# Fitting a nanobody to an aromatic surface of SarZ

A surface rich in aromatic side chains poses a mixed chemical problem. Its rings offer broad nonpolar faces, but its tyrosines also carry hydroxyl groups that can be costly to bury without a partner. The target here, the HTH-type transcriptional regulator SarZ from Lactobacillales, presents such a surface, largely on helices, and the binder is a 113-residue nanobody. Every structure described is a computed model, and every binding outcome is a prediction rather than a measurement.

Target sequence: MEQMTDTRLADQLCFSIYNTNRLFAKFYQKALEPYQLTYTQYIVLLALWEQDCKTLSDLAKELELASNTLTPLLKRLETAGWLTRCRAENDQRQLMIQLTEKRKRAKISY

Starting nanobody: QVQLQESGGGLVQAGGSLRLSCAASGNTFGFFNVGWYRQAPGKEREFVAAILILGITLYADSVKGRFTISRDNAKNTVYLQMNSLKPEDTAVYYCASIDGKYWGQGTQVTVSS

Computed backbone of the complex, before any changes:
Amino acid sequence: MEQMTDTRLADQLCFSIYNTNRLFAKFYQKALEPYQLTYTQYIVLLALWEQDCKTLSDLAKELELASNTLTPLLKRLETAGWLTRCRAENDQRQLMIQLTEKRKRAKISY
Amino acid sequence: QVQLQESGGGLVQAGGSLRLSCAASGNTFGFFNVGWYRQAPGKEREFVAAILILGITLYADSVKGRFTISRDNAKNTVYLQMNSLKPEDTAVYYCASIDGKYWGQGTQVTVSS
């Protein structure tokens, strides 16, 4: 017999998912607060960390966010020094989003 | 798909230091958010420290200023430098992904008075 009586598998699974989501939210809020970052902003930075220099359109598709939601978020990240814009090599009207050199360097001090 | 192996545990006098290592192997693509947790006998597992991308770190209040987490991406290894150890730090230390999906088998740290 298992140590825990399984009265309702679905109820236990739902409670575990709820607790996991709550713990993730609290964890990221605490981790990101000193950097003045929201979770959505962190996910943008993660996408650029994995592959830098992306267009607004590419980021919006990857993150399943509307461009009008993403644009002001990117502006705040740029103002805070996390990213900058660069021009695409094959389309000078298209702006690419890129991590700043300071933030790239921060990962090297390990 | 990801396998985590802790090392560096042992017995140390109070005030001493240890460095734990967590080596990741297998399919580590996208495996960036790593934490250390610990569990003393008869107690719940508790968060110790985490390292995310871009130098973002988080520490439990009980270890802040004494423990330092770092990463060597070339070796897929995360380190926990533990200084000024106290008997209260005695526990099995686990390396894990932050989502809780992958866990190491643990390494014992014992701090004697």
């Amino acid at each position: 017999m298992e140590q825990m009586t399984d009265t309702r598998l679905a109820d236990q699974l739902c409670f575990s998912i709820y607790n996991t989501n709550r713990l993730f939210a609290k964890f990221y809020q605490k981790a990101l607060e000193p950097y003045q970052l929201t979770y959505t902003q962190y996910i943008v930075l993660l996408a650029l960390w994995e592959q830098d220099c992306k267009t607004l359109s590419d980021l919006a598709k990857e993150l399943e966010l509307a461009s009008n939601t993403l644009t002001p978020l990117l502006k705040r990240l740029e103002t805070a020094g996390w990213l900058t814009r660069c021009r695409a090599e094959n389309d000078q009207r298209q702006l690419m989003i890129q991590l700043t050199e300071k933030r790239k360097r921060a990962k090297i001090s390990y | 798909q990801v396998q985590l192996q802790e090392s560096g545990g042992g017995l140390v006098q109070a005030g001493g230091s240890l460095r734990l290592s967590c080596a990741a192997s297998g399919n580590t693509f996208g495996f960036f958010n790593v934490g250390w947790y610990r569990q003393a006998p008869g107690k719940e597992r508790e968060f110790v420290a985490a390292i995310l991308i871009l130098g973002i770190t988080l520490y439990a209040d009980s270890v802040k200023g004494r423990f330092t987490i770092s990463r060597d991406n070339a070796k897929n290894t995360v380190y926990l430098q533990m200084n000024s150890l106290k008997p209260e730090d005695t526990a099995v230390y686990y390396c894990a992904s932050i989502d809780g999906k992958y866990w190491g088998q643990g390494t014992q740290v014992t701090v004697s008075s």

Numbering is sequential along each chain, not by an antibody scheme. All replacements are in the binder, and each variant is made from the running best, initially the starting nanobody.

## CDR2 and CDR1 around target Tyr42

Problem: Would Ile53Trp be a step backward for this binder?

Solution: Yes, predicted binding worsens greatly. Binder Ile53, in CDR2, lies against target Tyr42, Leu45, Leu46 and Trp49, whereas the variant has no reliable placement. A rigid double ring may fit this patch poorly.

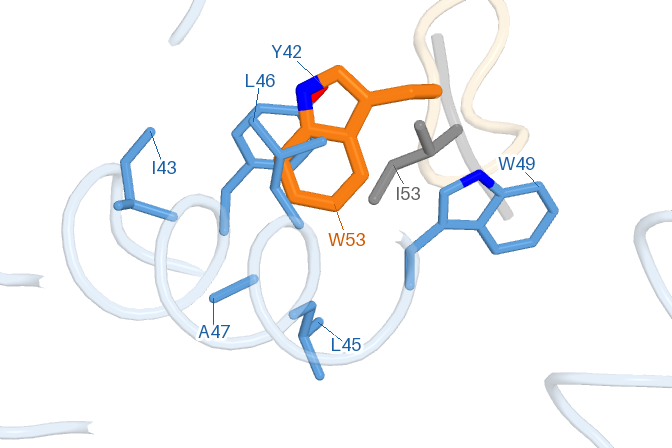
Ile53Trp overlaid on the earlier pose near target Tyr42, Leu46 and Trp49, with the old side chain gray, the new one orange and target residues blue. The close-ups each come from a single predicted structure, whose polar contacts are dashed; the text follows the consensus of the predictions, so the two can differ.

Problem: Can Ile53Met be regarded as beneficial for engaging the target?

Solution: No, it is predicted to be highly detrimental. Methionine is nonpolar too, yet no dependable pose replaces the isoleucine's packing. Hydrophobicity alone therefore seems insufficient here.

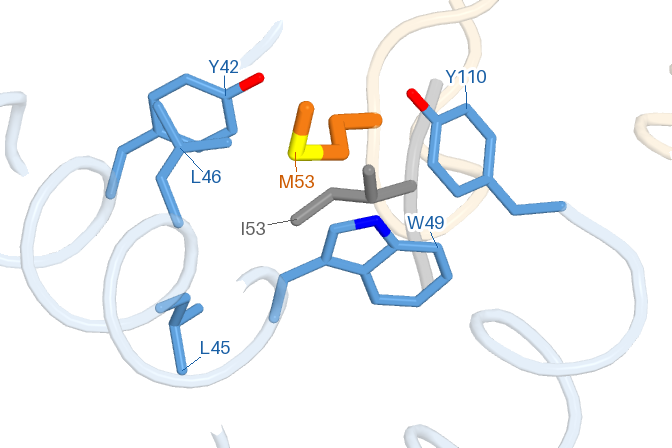
Ile53Met beside target Tyr42, Leu45, Leu46 and Trp49.

Problem: Would the Asn33Ile variant bind less well than the running best?

Solution: Yes, it is expected to bind far less well. Binder Asn33, in CDR1, hydrogen-bonds to target Tyr28 and Tyr42. An isoleucine side chain cannot partner their hydroxyls, which may be why the variant's position becomes uncertain.

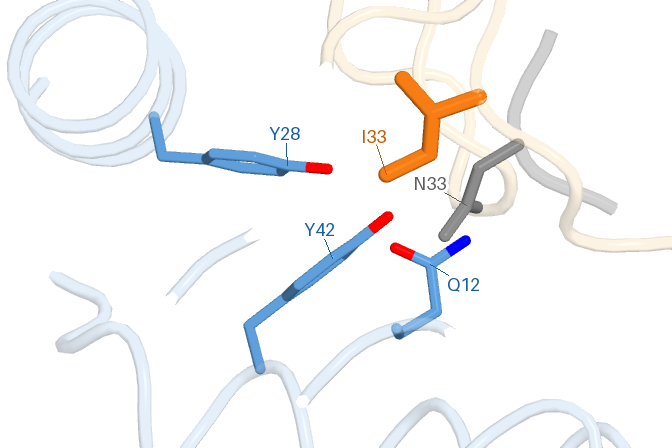
Asn33Ile beside target Tyr28 and Tyr42.

Problem: Good or bad for binding: Ile56Val?

Solution: Very bad, by prediction. Binder Ile56, in CDR2, touches target Leu32, Tyr35 and Tyr42, while the valine variant cannot be placed with confidence. Valine keeps the branching but is a carbon shorter, so it may underfill the space.

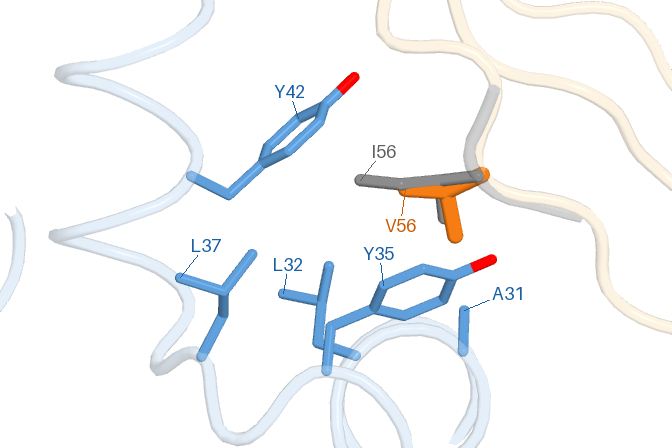
Ile56Val overlaid on the earlier pose near target Leu32, Tyr35 and Tyr42.

## The patch around target Phe27

Problem: Would you expect Ala50Met to destabilise the complex?

Solution: No, computed stability stays about the same. Binder Ala50, in CDR2, touches target Phe27, and methionine reaches Ala31 as well. Binder Ile98 gains target Tyr28, but binder Leu52 loses Phe27 and binder Ile56 loses Leu32 and Tyr42. Gains and losses plausibly cancel, and alanine stays.

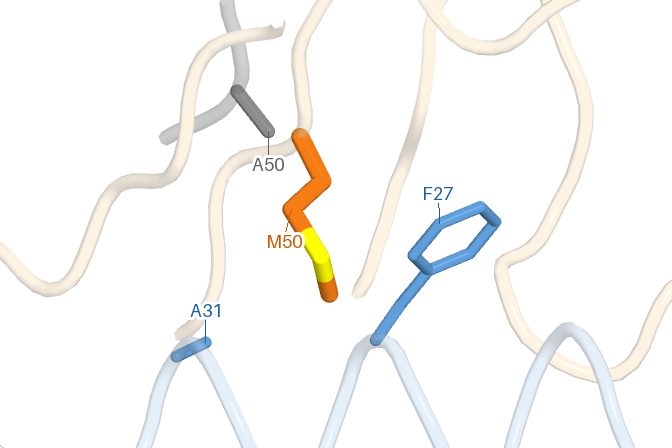
Ala50Met beside target Phe27 and Ala31.

Problem: Does the Ile98Glu variant lose affinity for the target?

Solution: Yes, much of the predicted affinity is lost. Binder Ile98, in CDR3, rests on target Phe24 and Phe27, and glutamate leaves no trustworthy arrangement. Moving a carboxylate from water onto nonpolar rings is probably costly.

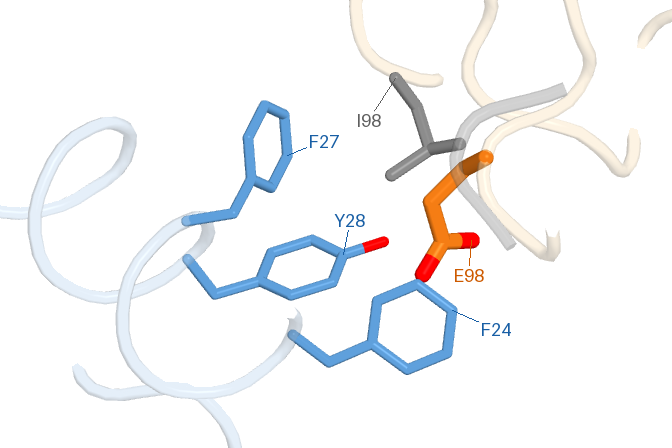
Ile98Glu overlaid on the earlier pose near target Phe24, Phe27 and Tyr28.

## Across the loops, from target Phe24 to Glu50

Problem: Would Ile53Arg+Leu58Ala+Asp99Asn set this binder back?

Solution: Yes, modelled binding worsens sharply. Beforehand, binder Ile53 covers the patch around target Leu46, binder Leu58 meets target Phe27, Lys30 and Ala31, and binder Asp99 only grazes target Phe24. The variant's contacts are unresolved, and no single replacement can be blamed.

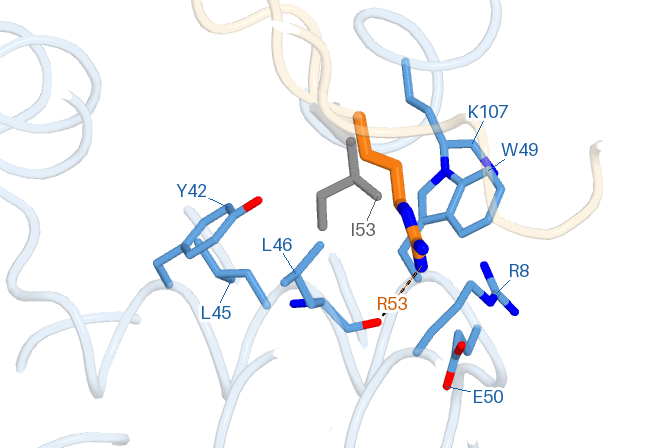
Ile53Arg near target Tyr42, Leu46, Trp49 and Glu50.

Problem: Can Asn33Asp be regarded as beneficial for engagement?

Solution: Yes, it is predicted to be beneficial, and this variant becomes the running best. Aspartate keeps the hydrogen bonds to target Tyr28 and Tyr42 and also packs against both. A carboxylate is a strong acceptor for tyrosine hydroxyls, which may explain the gain. Elsewhere, new hydrogen bonds join the backbone of binder Ile53 to target Tyr42 and binder Asp72 to target Ser109, while binder Ile98 reaches target Tyr28.

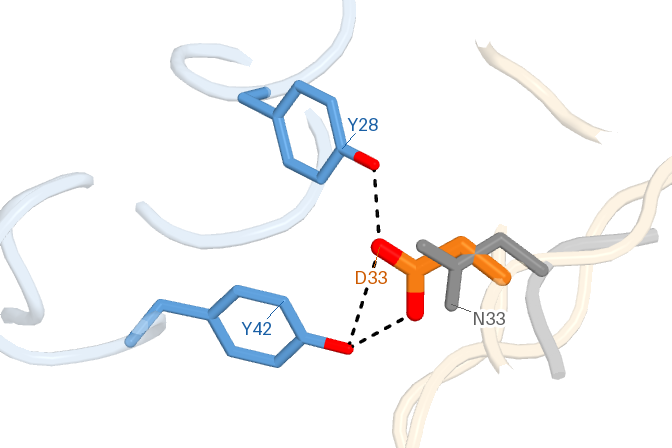
Asn33Asp beside target Tyr28 and Tyr42.

Problem: Would the Asp99Phe variant bind less well than the running best?

Solution: Yes, far less well in the prediction. Binder Asp99, in CDR3, hardly reaches target Phe24, and with phenylalanine no convincing pose emerges. So marginal a contact does not explain the loss.

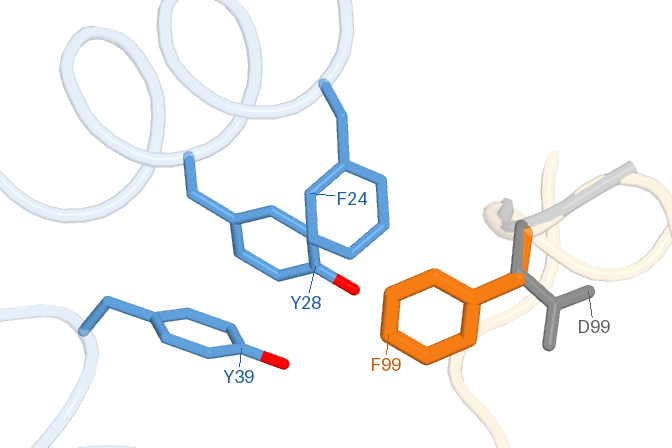
Asp99Phe overlaid on the earlier pose near target Phe24, Tyr28 and Tyr39.

Problem: Good or bad for binding: Phe32Leu?

Solution: Bad, as modelled. Binder Phe32, in CDR1, lies against target Leu46, Trp49 and Glu50, but leucine finds no lasting contact. The pose shifts: binder Ile53 loses target Tyr42 and Leu45, binder Leu54 trades target Trp82 for Tyr42, and binder Phe31 gains target Glu50. The ring may help seat the loops in this particular design.

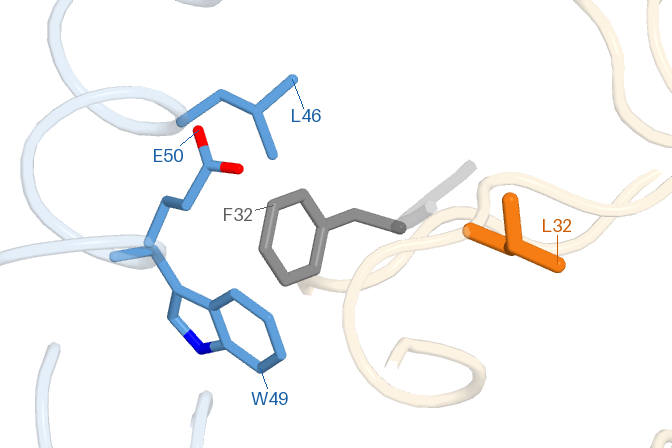
Phe32Leu near target Leu46, Trp49 and Glu50.

Problem: Would you expect Phe32Tyr+Ile53Leu+Ile56Thr to destabilise the complex?

Solution: Yes, severe destabilisation is predicted. In the running best, binder Phe32 and Ile53 share target Leu46 and Trp49, and binder Ile56 touches target Tyr35 and Tyr42. The variant has no well-defined placement. Added hydroxyls or altered branching could be responsible, but their effects cannot be separated.

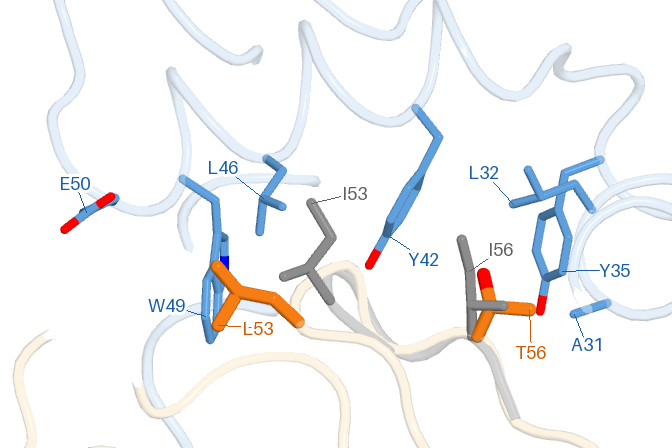
Ile53Leu+Ile56Thr overlaid on the earlier pose near target Tyr35, Tyr42, Leu46 and Trp49.

## Along CDR2

Problem: Does the Leu52Tyr variant lose affinity?

Solution: Yes, computed affinity falls steeply. Binder Leu52 nestles among target Phe27, Tyr28 and Tyr42, and tyrosine leaves the pose in doubt. Its longer, polar-tipped side chain may crowd those rings.

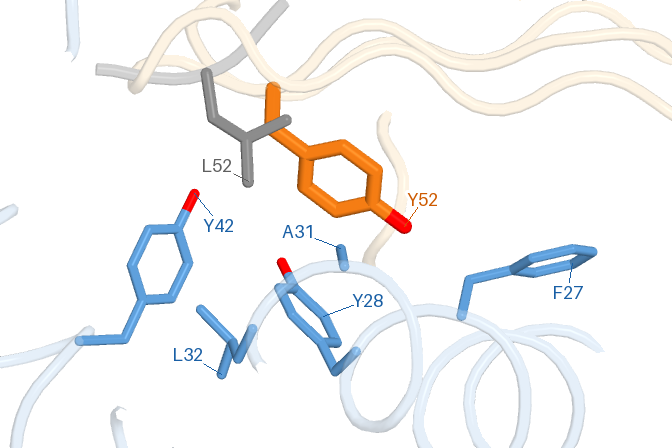
Leu52Tyr among target Phe27, Tyr28 and Tyr42.

Problem: Would Leu54Ile be a step backward?

Solution: Yes, predicted binding worsens. Binder Leu54 touches target Leu45, Trp49, Trp82 and Arg103. Isoleucine keeps the tryptophans and gains Tyr42, but loses the others. As the pose shifts, binder Ile53 loses its packing and backbone hydrogen bond with target Tyr42, and binder Phe32 leaves target Trp49. New contacts of binder Ile56 with target Ala31 and binder Arg71 with target Tyr110 apparently do not compensate. Branching nearer the backbone may unseat the loop.

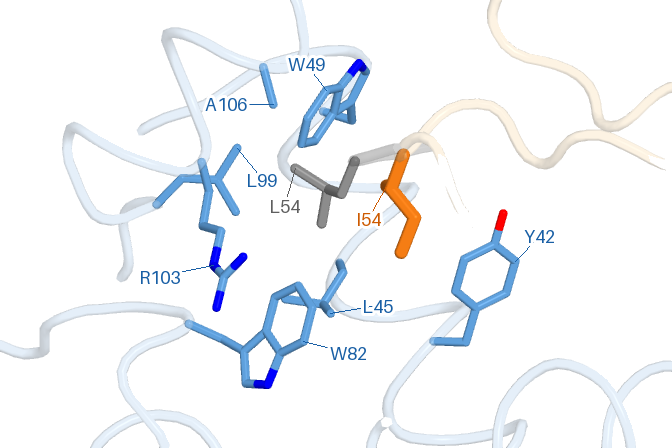
Leu54Ile near target Tyr42, Leu45, Trp49, Trp82 and Arg103.

Problem: Can Leu58Ser be considered beneficial for engaging SarZ?

Solution: Yes, a benefit is predicted, and Ser58 joins Asp33 in the running best. Leucine touches target Phe27, Lys30 and Ala31, while serine keeps only Ala31. The contacts do not explain the gain, although a small polar group might be easier to accommodate here.

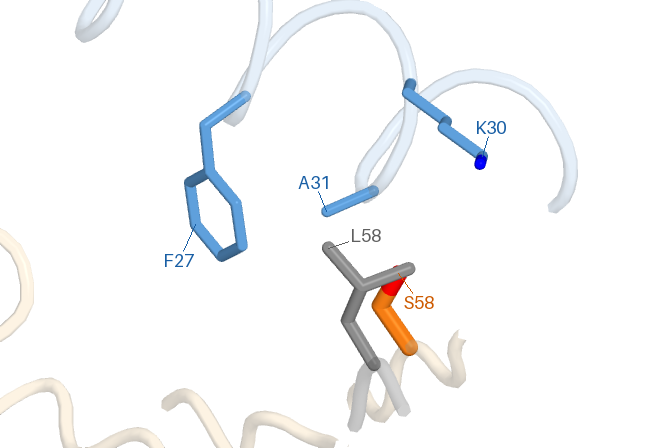
Leu58Ser beside target Phe27, Lys30 and Ala31.

Problem: Would Asp33Asn+Leu54Thr+Ile56Phe bind less well than the running best?

Solution: Yes, it is expected to bind much less well. It removes the carboxylate facing target Tyr28 and Tyr42, shortens the leucine lying against target Leu45, Trp49, Trp82, Leu99 and Arg103, and puts a ring where isoleucine meets target Leu32, Tyr35, Tyr42 and Trp82. No credible pose results. Undoing Asn33Asp probably contributes, but each replacement's share is unknown.

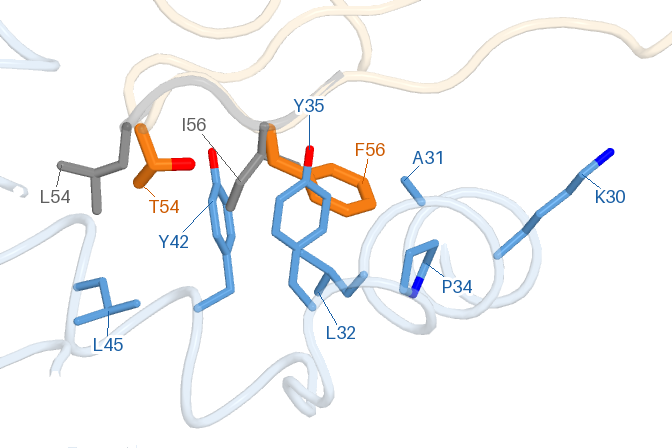
Leu54Thr+Ile56Phe overlaid on the earlier pose near target Leu32, Tyr35, Tyr42 and Leu45.

## The target's helices and C-terminal end

Problem: Good or bad for binding: Phe32Leu+Ile53Arg+Asp99Phe?

Solution: Good, by prediction, and all three enter the running best. Binder Phe32 has by now no persistent contact, whereas Leu32 touches target Tyr110 and makes a backbone hydrogen bond to it. Binder Phe99 rests on target Phe24, which aspartate only brushes.

Binder Arg53 keeps isoleucine's backbone hydrogen bond to target Tyr42 and its packing against Leu46 and Trp49, though not against Tyr42 and Leu45. It adds a salt bridge to target Glu50, plus packing and a backbone hydrogen bond with Tyr110. Its nonpolar stem and charged tip seem to suit a greasy patch beside an acid. Elsewhere, binder Tyr37, Phe47 and Leu52 gain target Phe27, Lys30 and Ala31 respectively, while binder Asp33 loses packing with target Tyr28, and binder Leu54 with target Trp82 and Arg103.

Each replacement appears in an earlier, poorer variant, so the gain probably depends on their combination or on the changed background. None can take sole credit.

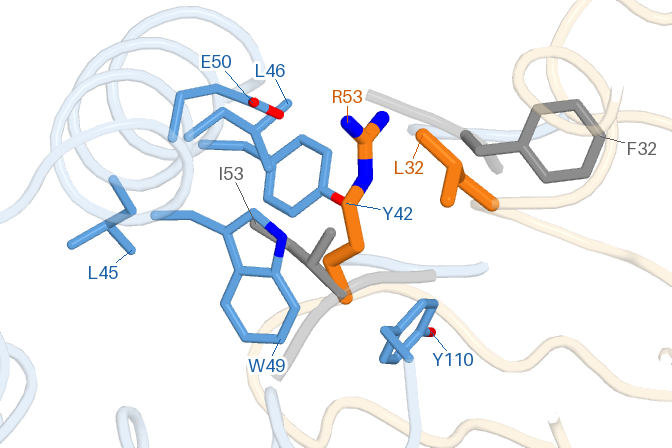
Phe32Leu+Ile53Arg near target Leu46, Trp49, Glu50 and Tyr110.

Problem: Would you expect Ile98Leu to destabilise the complex?

Solution: Yes, the modelled complex is greatly destabilised. Binder Ile98 touches target Phe27, but the leucine variant cannot be reliably positioned. Since glutamate also fares badly, shape seems to matter here alongside nonpolar character.

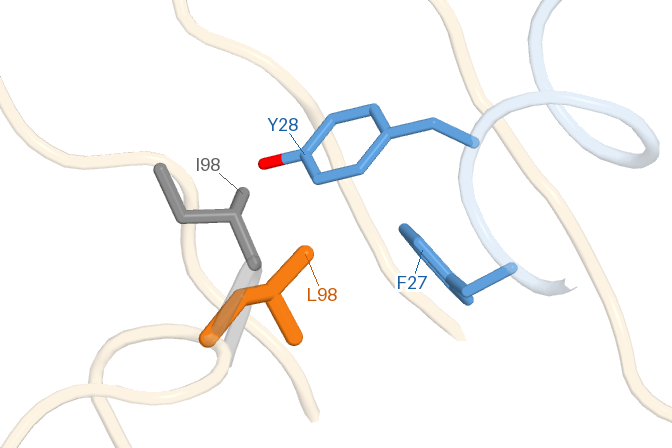
Ile98Leu beside target Phe27 and Tyr28.

Problem: Does the Ile51Met variant lose affinity?

Solution: No, predicted affinity is roughly preserved. Either side chain at this CDR2 position only skims target Tyr110, which suggests a minor role in the interface. Isoleucine stays.

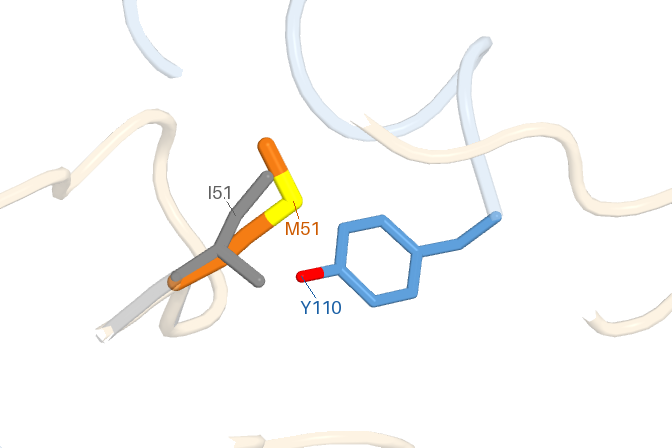
Ile51Met near target Tyr110.

## What the SarZ surface asks of a binder

The overall best is Phe32Leu+Asn33Asp+Ile53Arg+Leu58Ser+Asp99Phe. It is predicted to bind far better than the start, with moderate confidence in the modelled interface.

Final sequence: QVQLQESGGGLVQAGGSLRLSCAASGNTFGFLDVGWYRQAPGKEREFVAAILRLGITSYADSVKGRFTISRDNAKNTVYLQMNSLKPEDTAVYYCASIFGKYWGQGTQVTVSS

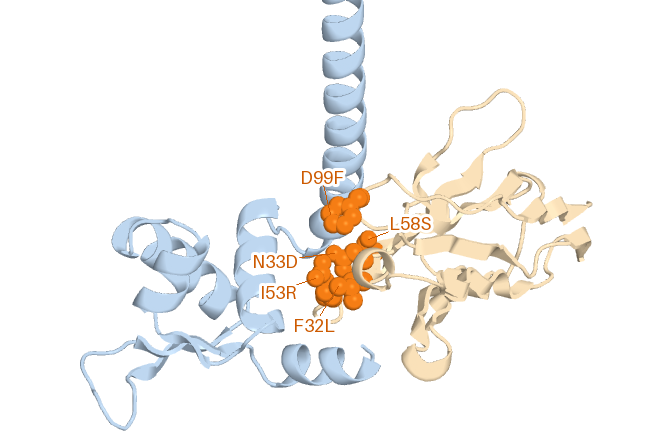
The whole final complex, with the target pale blue, the binder pale orange and side chains that differ from the start as orange spheres.

The predictions favor a closely fitted aliphatic core. Binder Leu52 sits among target Phe27, Tyr28 and Tyr42, binder Leu54 against target Leu45 and Trp49, binder Ile56 against target Tyr35 and Tyr42, and binder Ile98 on target Phe27. Beside this core, they favor a hydrogen-bond acceptor at binder position 33 for target Tyr28 and Tyr42, with aspartate the best tried. At position 58 they prefer small, polar serine, which in the final model hydrogen-bonds to the backbone of target Ala31. Binder Leu32, Arg53 and Phe99 are favored as a set, reaching target Tyr110, Glu50 and Phe24 respectively.

The predictions disfavor a nonpolar side chain at binder position 33, bulky rings at 52 or 53, and negative charge at 98. They also caution against assuming that similar side chains are interchangeable, since Leu54Ile, Ile56Val and Ile98Leu each weaken computed binding.